Nanobody design against a lipoyl-binding domain

The target is a lipoyl-binding domain-containing protein from Alphaproteobacteria.

Target sequence: MSKIKAITIPKWGIEMKKGTIGNWLVGVGETISNGDEIVEIETDKITNCFEATSDGKLIKVIANEGEELPVGHLIGLMSDEVVDEVEIEAFISNFMPPTFD

Starting nanobody, numbered sequentially along the chain: QVQLQESGGGLVQPGGSLRLSCAASGDVSRILFVGWYRQSPGKQRELVATIYGSGNTFHVYSVKGRFTISRENAKNAWYLQMNSLKPEDTGVYYCHANILTTPNSWGQGTQVTVSS

Co-folded model of the target and the binder:
Amino acid sequence: MSKIKAITIPKWGIEMKKGTIGNWLVGVGETISNGDEIVEIETDKITNCFEATSDGKLIKVIANEGEELPVGHLIGLMSDEVVDEVEIEAFISNFMPPTFD
Amino acid sequence: QVQLQESGGGLVQPGGSLRLSCAASGDVSRILFVGWYRQSPGKQRELVATIYGSGNTFHVYSVKGRFTISRENAKNAWYLQMNSLKPEDTGVYYCHANILTTPNSWGQGTQVTVSS
């Protein structure tokens, strides 16, 4: 069981290939509740918010506002536990991107 | 600080191949992942492929099966092997190093032109 949960560009539809980071609605170190809107994702069709599926805190922003990235790319990290930089570095270094075909 | 230098771009016919190289210097031990990006005329810079420290890779759909990102740990170098090149692959290609605690680093880019 990993302490760290990845935030990635979501796949909201079969045709969605990429998304652009709008505003981060939660700052690093801020508490997240299940259902909270974390970050705006702009797509070809609409702008929508990525919603948290668990409680925790935003611990790292990896993709900055304005970056356009493909579905599944790592954009941030959250955790409901205290984690140090070594754990964060290991998680990112070993990250396994999801596959969508 | 990390410095990146791309090389290997050029002019190639459709169906041809190129291998791009990205050499890193400076505090290279803190690089967590490297991405190759490209910028076509009139468009935003877009990701092409990513390789993580573990060797896990990600390739965007448009280049899957044609491009392969790789790294050579002993040389602190990353590569993008580009096969079956198409005119739509034309652009400036950049490597990008993600570092947890400092601003990320970009190279200056290398031009790839695919035309008959």

Structures and binding outcomes here are all predictions, with nothing measured.

Q: The binder's Y52, in CDR2, rests against target F95 and P97. What does Y to I at position 52 do?

A: The modelled interaction gets much weaker, and no reliable complex emerges. Isoleucine probably cannot replace the broad aromatic ring. The starting design remains the template, the best so far, on which each round builds.

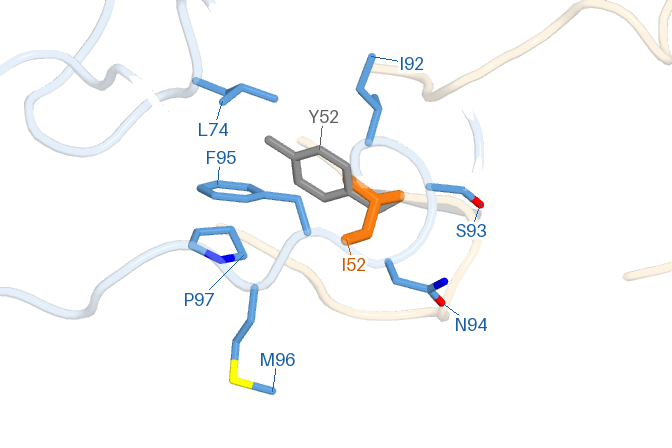
Y to I at position 52, overlaid on the template's pose near target F95 and P97, with the old side chain gray, the new orange and the target blue. In every panel, a dashed line is a polar contact in that particular model; the discussion ignores those that don't recur across predictions.

Q: Near Y52, the binder's N56 hydrogen-bonds to the backbone of target N94 and F95. What about Y to D at position 52 with N to L at position 56?

A: The modelled interaction weakens sharply, leaving the binder's placement uncertain. Losing the ring could suffice, but the two swaps cannot be separated.

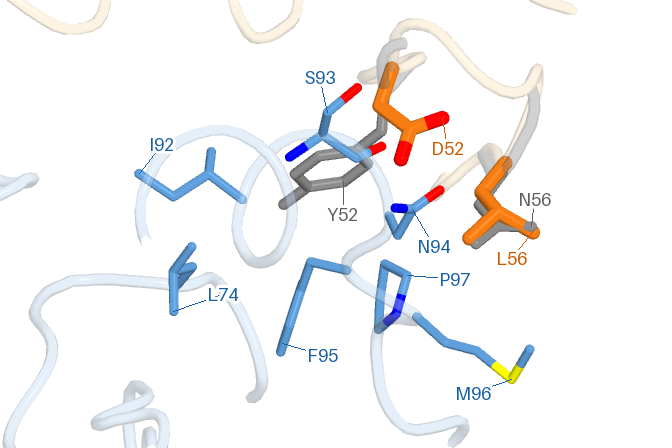
Y to D at position 52 and N to L at position 56, on the template's pose near target N94, F95 and P97.

Q: In CDR1, the binder's F33 touches target I62 and I92. How does F to S at position 33 fare?

A: The modelled interaction is far weaker, with no dependable pose. Small, polar serine likely leaves this hydrophobic patch uncovered.

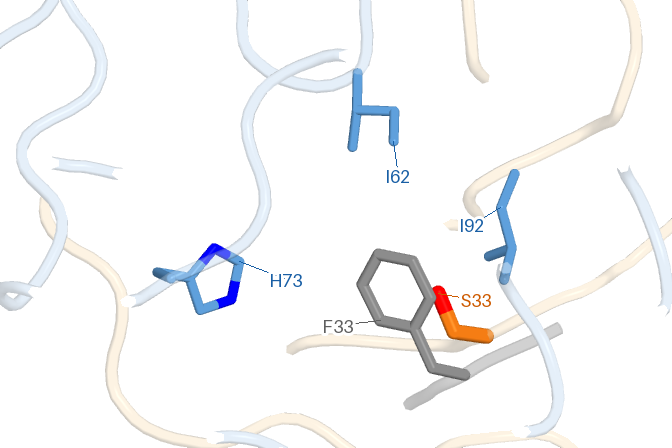
F to S at position 33, beside target I62, H73 and I92.

Q: The binder's F58, in CDR2, lies against target P70 and P97. What follows from F to I at position 58?

A: The modelled interaction gets much stronger, and this becomes the template. I58 keeps both prolines and adds target G72 and H73, although binder L47 loses H73 and binder N56 loses its bond to N94. The branched side chain may fit here better than a flat ring.

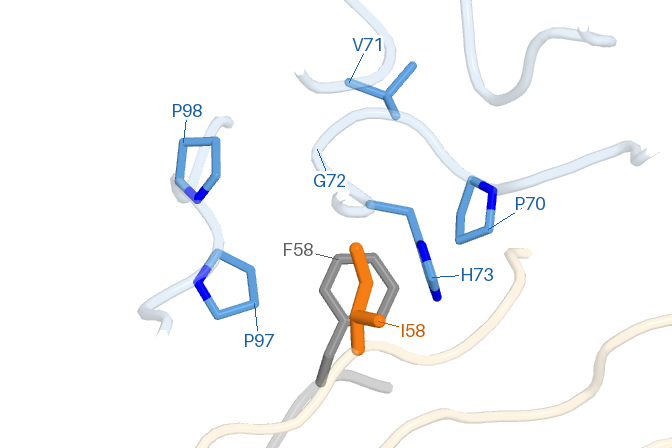
F to I at position 58, among target P70, G72, H73 and P97.

Q: The binder's T50, in CDR2, hydrogen-bonds to target H73. What happens with T to V at position 50?

A: The modelled interaction weakens. Valine touches H73 without bonding to it, which may be the cost, even though binder Y52 gains hydrogen bonds to target H73 and the L74 backbone, and binder S54 to the F95 backbone.

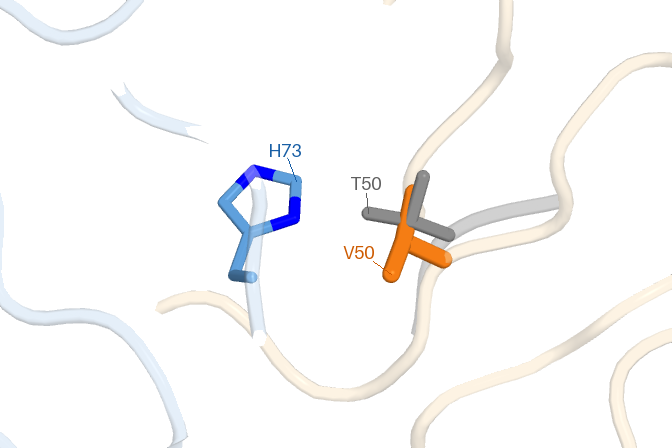
T to V at position 50, beside target H73.

Q: The binder's I58 meets target P70, G72, H73 and P97, while L100, in CDR3, meets K60, E85, I88 and E89. What of I to V at position 58 with L to H at position 100?

A: The result is a weaker modelled interaction. V58 loses target G72, while H100 keeps leucine's contacts and adds hydrogen bonds to K60 and E85. Reduced hydrophobic packing at either position could be responsible.

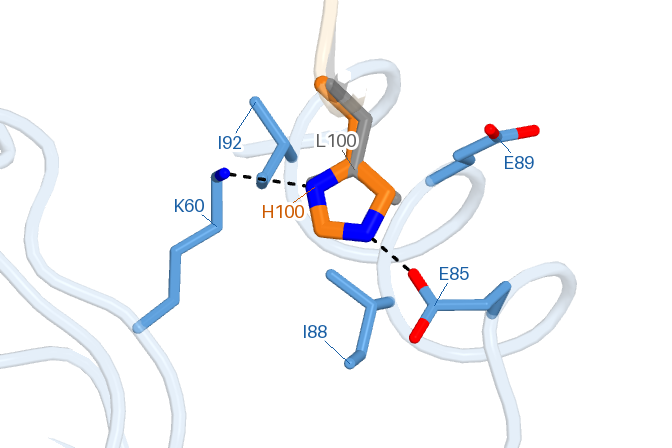
L to H at position 100, near target K60, E85, I88 and E89.

Q: The template's Y52 touches target L74, F95 and P97. What does Y to R at position 52 bring?

A: The modelled interaction gets far weaker, and the binder cannot be placed with confidence. A flexible, charged side chain probably suits this nonpolar patch poorly.

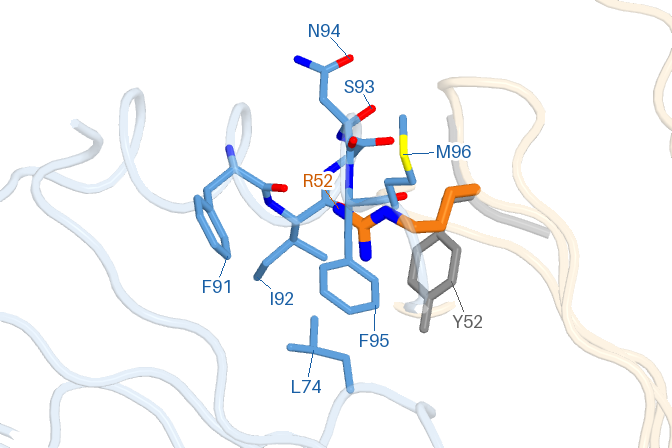
Y to R at position 52, on the template's pose near target L74 and F95.

Q: The binder's S54, in CDR2, touches target N94 and bonds backbone to backbone with S93; binder I58 spans P70, G72, H73 and P97. How about S to G at position 54 with I to F at position 58?

A: The modelled interaction gets weaker. G54 keeps the backbone bond but loses N94, and F58 gives up H73, which binder L47 regains. Binder Y61 also loses target K17. Undoing the earlier gain at position 58 is a plausible cause, though glycine's share is unknown.

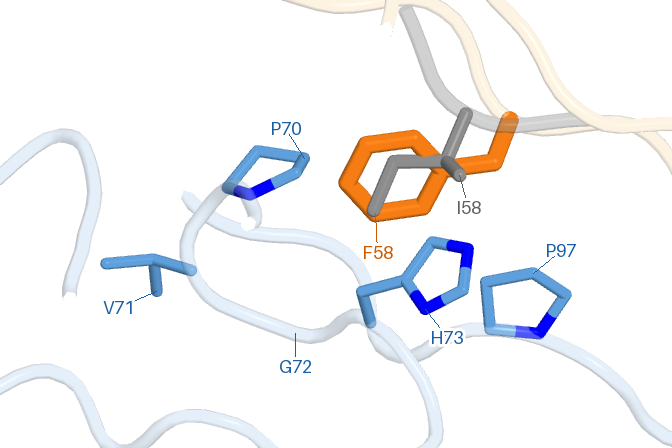
I to F at position 58, near target P70, G72, H73 and P97.

Q: With binder Y52 against target L74, F95 and P97, and binder S54 against S93 and N94, what comes of Y to A at position 52 plus S to I at position 54?

A: A much weaker modelled interaction results, without a trustworthy pose. Alanine probably leaves a gap where the ring sits, though I54 may contribute too.

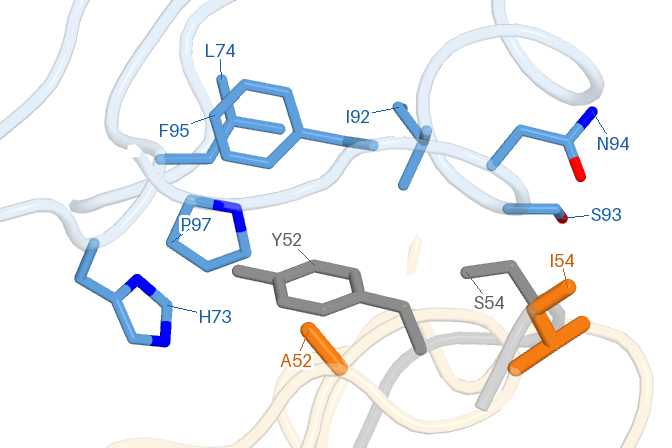
Y to A at position 52 and S to I at position 54, near target L74, S93, N94 and F95.

Q: The binder's G53, in CDR2, shares a backbone hydrogen bond with target S93. What does G to Q at position 53 do?

A: The modelled interaction stays about the same, and the template keeps glycine. Q53 retains the bond and also leans on S93. A backbone bond presumably depends little on this side chain.

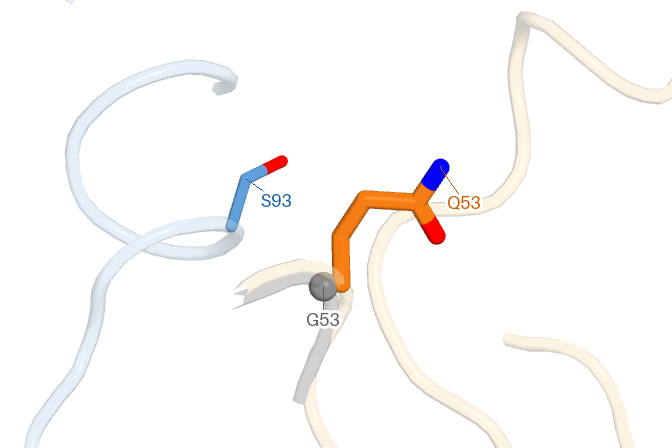
G to Q at position 53, beside target S93.

Q: The binder's L32, in CDR1, touches target E89 and I92; binder N56 bonds to the F95 backbone and touches M96 and P97. What about L to R at position 32 with N to D at position 56?

A: The modelled interaction weakens greatly. R32 adds a salt bridge to E89, but D56 loses the F95 bond. Binder Y52 and S54 gain hydrogen bonds, while binder G53 loses target S93 and binder L100 loses E85 and I88. Either new charge might unsettle the fit.

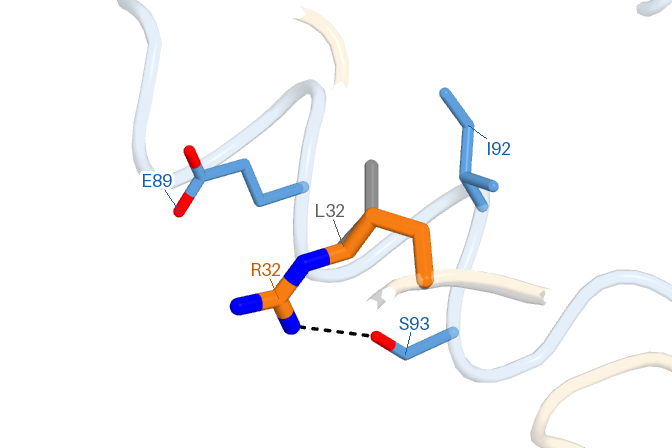
L to R at position 32, near target E89, I92 and S93.

Q: How does Y to Q at position 52 fare, where the binder's ring meets target L74, F95 and P97?

A: The modelled interaction is much weaker, and no convincing pose appears. Glutamine can hydrogen-bond, so that ability alone seems insufficient here.

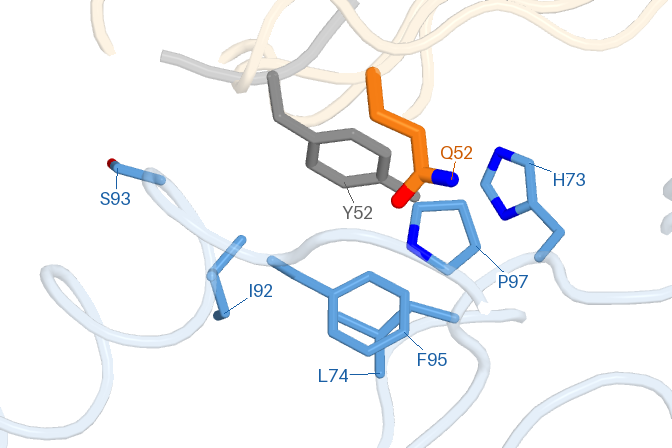
Y to Q at position 52, near target H73, L74, F95 and P97.

Q: The binder's F33 covers target I62 and I92. What follows from F to Y at position 33?

A: The modelled interaction is essentially unchanged, so the template stands. Y33 keeps I92 but loses I62. Set beside the serine result, this suggests that the ring's bulk matters and a hydroxyl is tolerated.

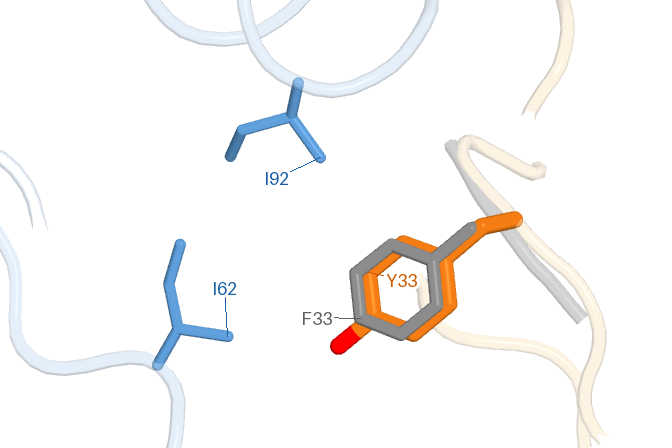
F to Y at position 33, beside target I62 and I92.

Q: Binder Y52 contacts target L74, F95 and P97, and binder L100 contacts K60, E85, I88 and E89. What happens with Y to N at position 52 and L to W at position 100?

A: The modelled interaction becomes far weaker, with the pose in doubt. Every other replacement of Y52 does likewise, so this says little about tryptophan.

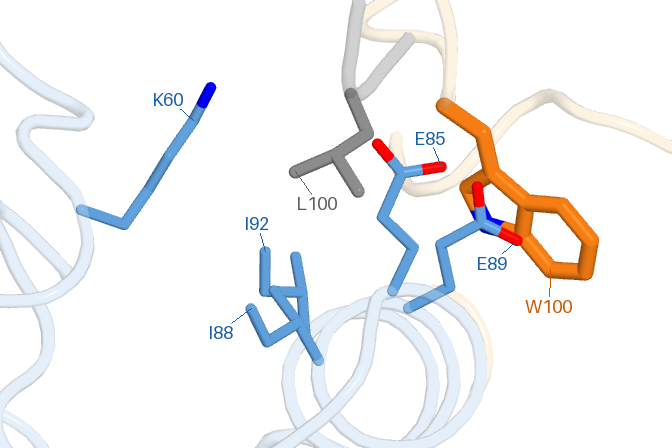
L to W at position 100, on the template's pose near target K60, E85, I88 and E89.

Q: The binder's T50 bonds to target H73, while its N98, in CDR3, has no consistent target partner. What of T to V at position 50 with N to F at position 98?

A: The modelled interaction strengthens, and both swaps enter the template. F98 reaches target I62, binder V50 and F33 touch H73, and binder Y52 bonds to H73 and the L74 backbone. Valine alone brings those same Y52 bonds yet fares worse, so the gain points to F98, probably through added hydrophobic contact.

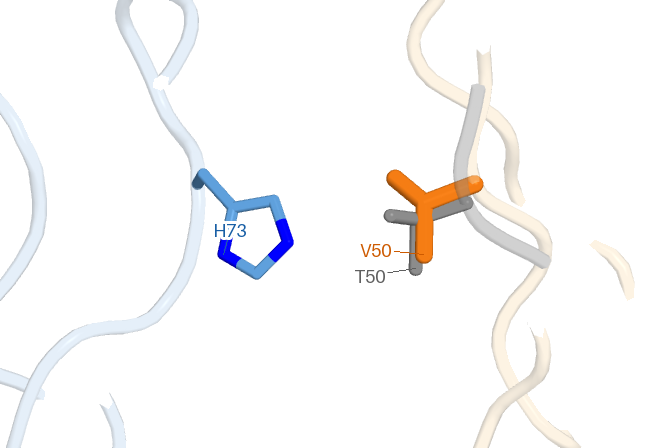
T to V at position 50, next to target H73.

Q: The binder's N56 bonds to the backbone of target F95 and lies along M96 and P97. What does N to R at position 56 do?

A: The modelled interaction gets stronger, giving a new template. R56 keeps M96 and P97 without the F95 bond; binder Y52 settles against target H73, and binder G53 loses its bond to S93. The contacts do not clearly explain the gain, though positive charge may suit this acidic target.

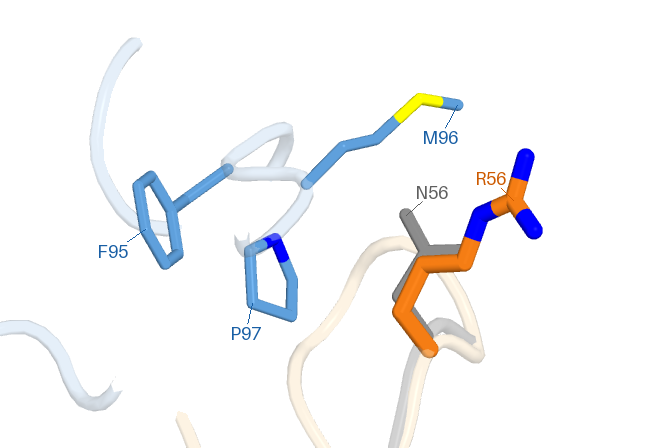
N to R at position 56, beside target F95, M96 and P97.

The best design overall carries V50, R56, I58 and F98. Its modelled interaction is much stronger than the starting design's, and its interface is predicted with confidence.

Final sequence: QVQLQESGGGLVQPGGSLRLSCAASGDVSRILFVGWYRQSPGKQRELVAVIYGSGRTIHVYSVKGRFTISRENAKNAWYLQMNSLKPEDTGVYYCHAFILTTPNSWGQGTQVTVSS

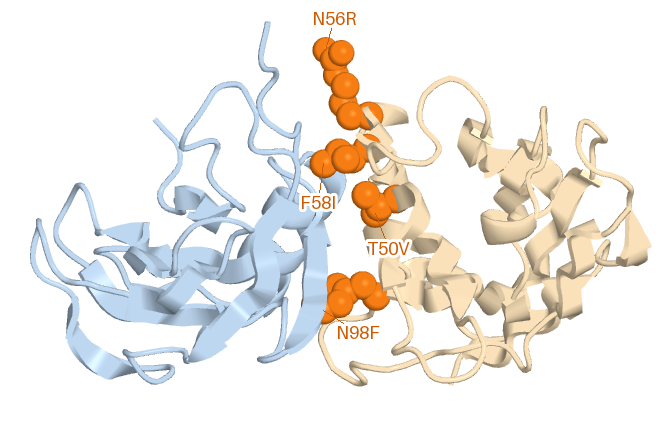
The final complex, with the target pale blue, the binder pale orange and the side chains that differ from the start as orange spheres.

The predictions favor a binder that covers this target's nonpolar patches with well-fitted side chains. That means tyrosine at position 52 against target H73, L74, F95 and P97, an aromatic ring at 33 against I92, phenylalanine at 98 against I62, and isoleucine at 58 between P70 and P97. Arginine is favored over asparagine at 56, and valine at 50 is supported only alongside F98. Binder L32 and L100 stay against the target helix around E89, although neither is tested alone, while position 53 tolerates glutamine.

The predictions argue against replacing binder Y52, shrinking position 33 to serine or restoring phenylalanine at 58. They also caution against trusting a swap merely because it adds a hydrogen bond or salt bridge.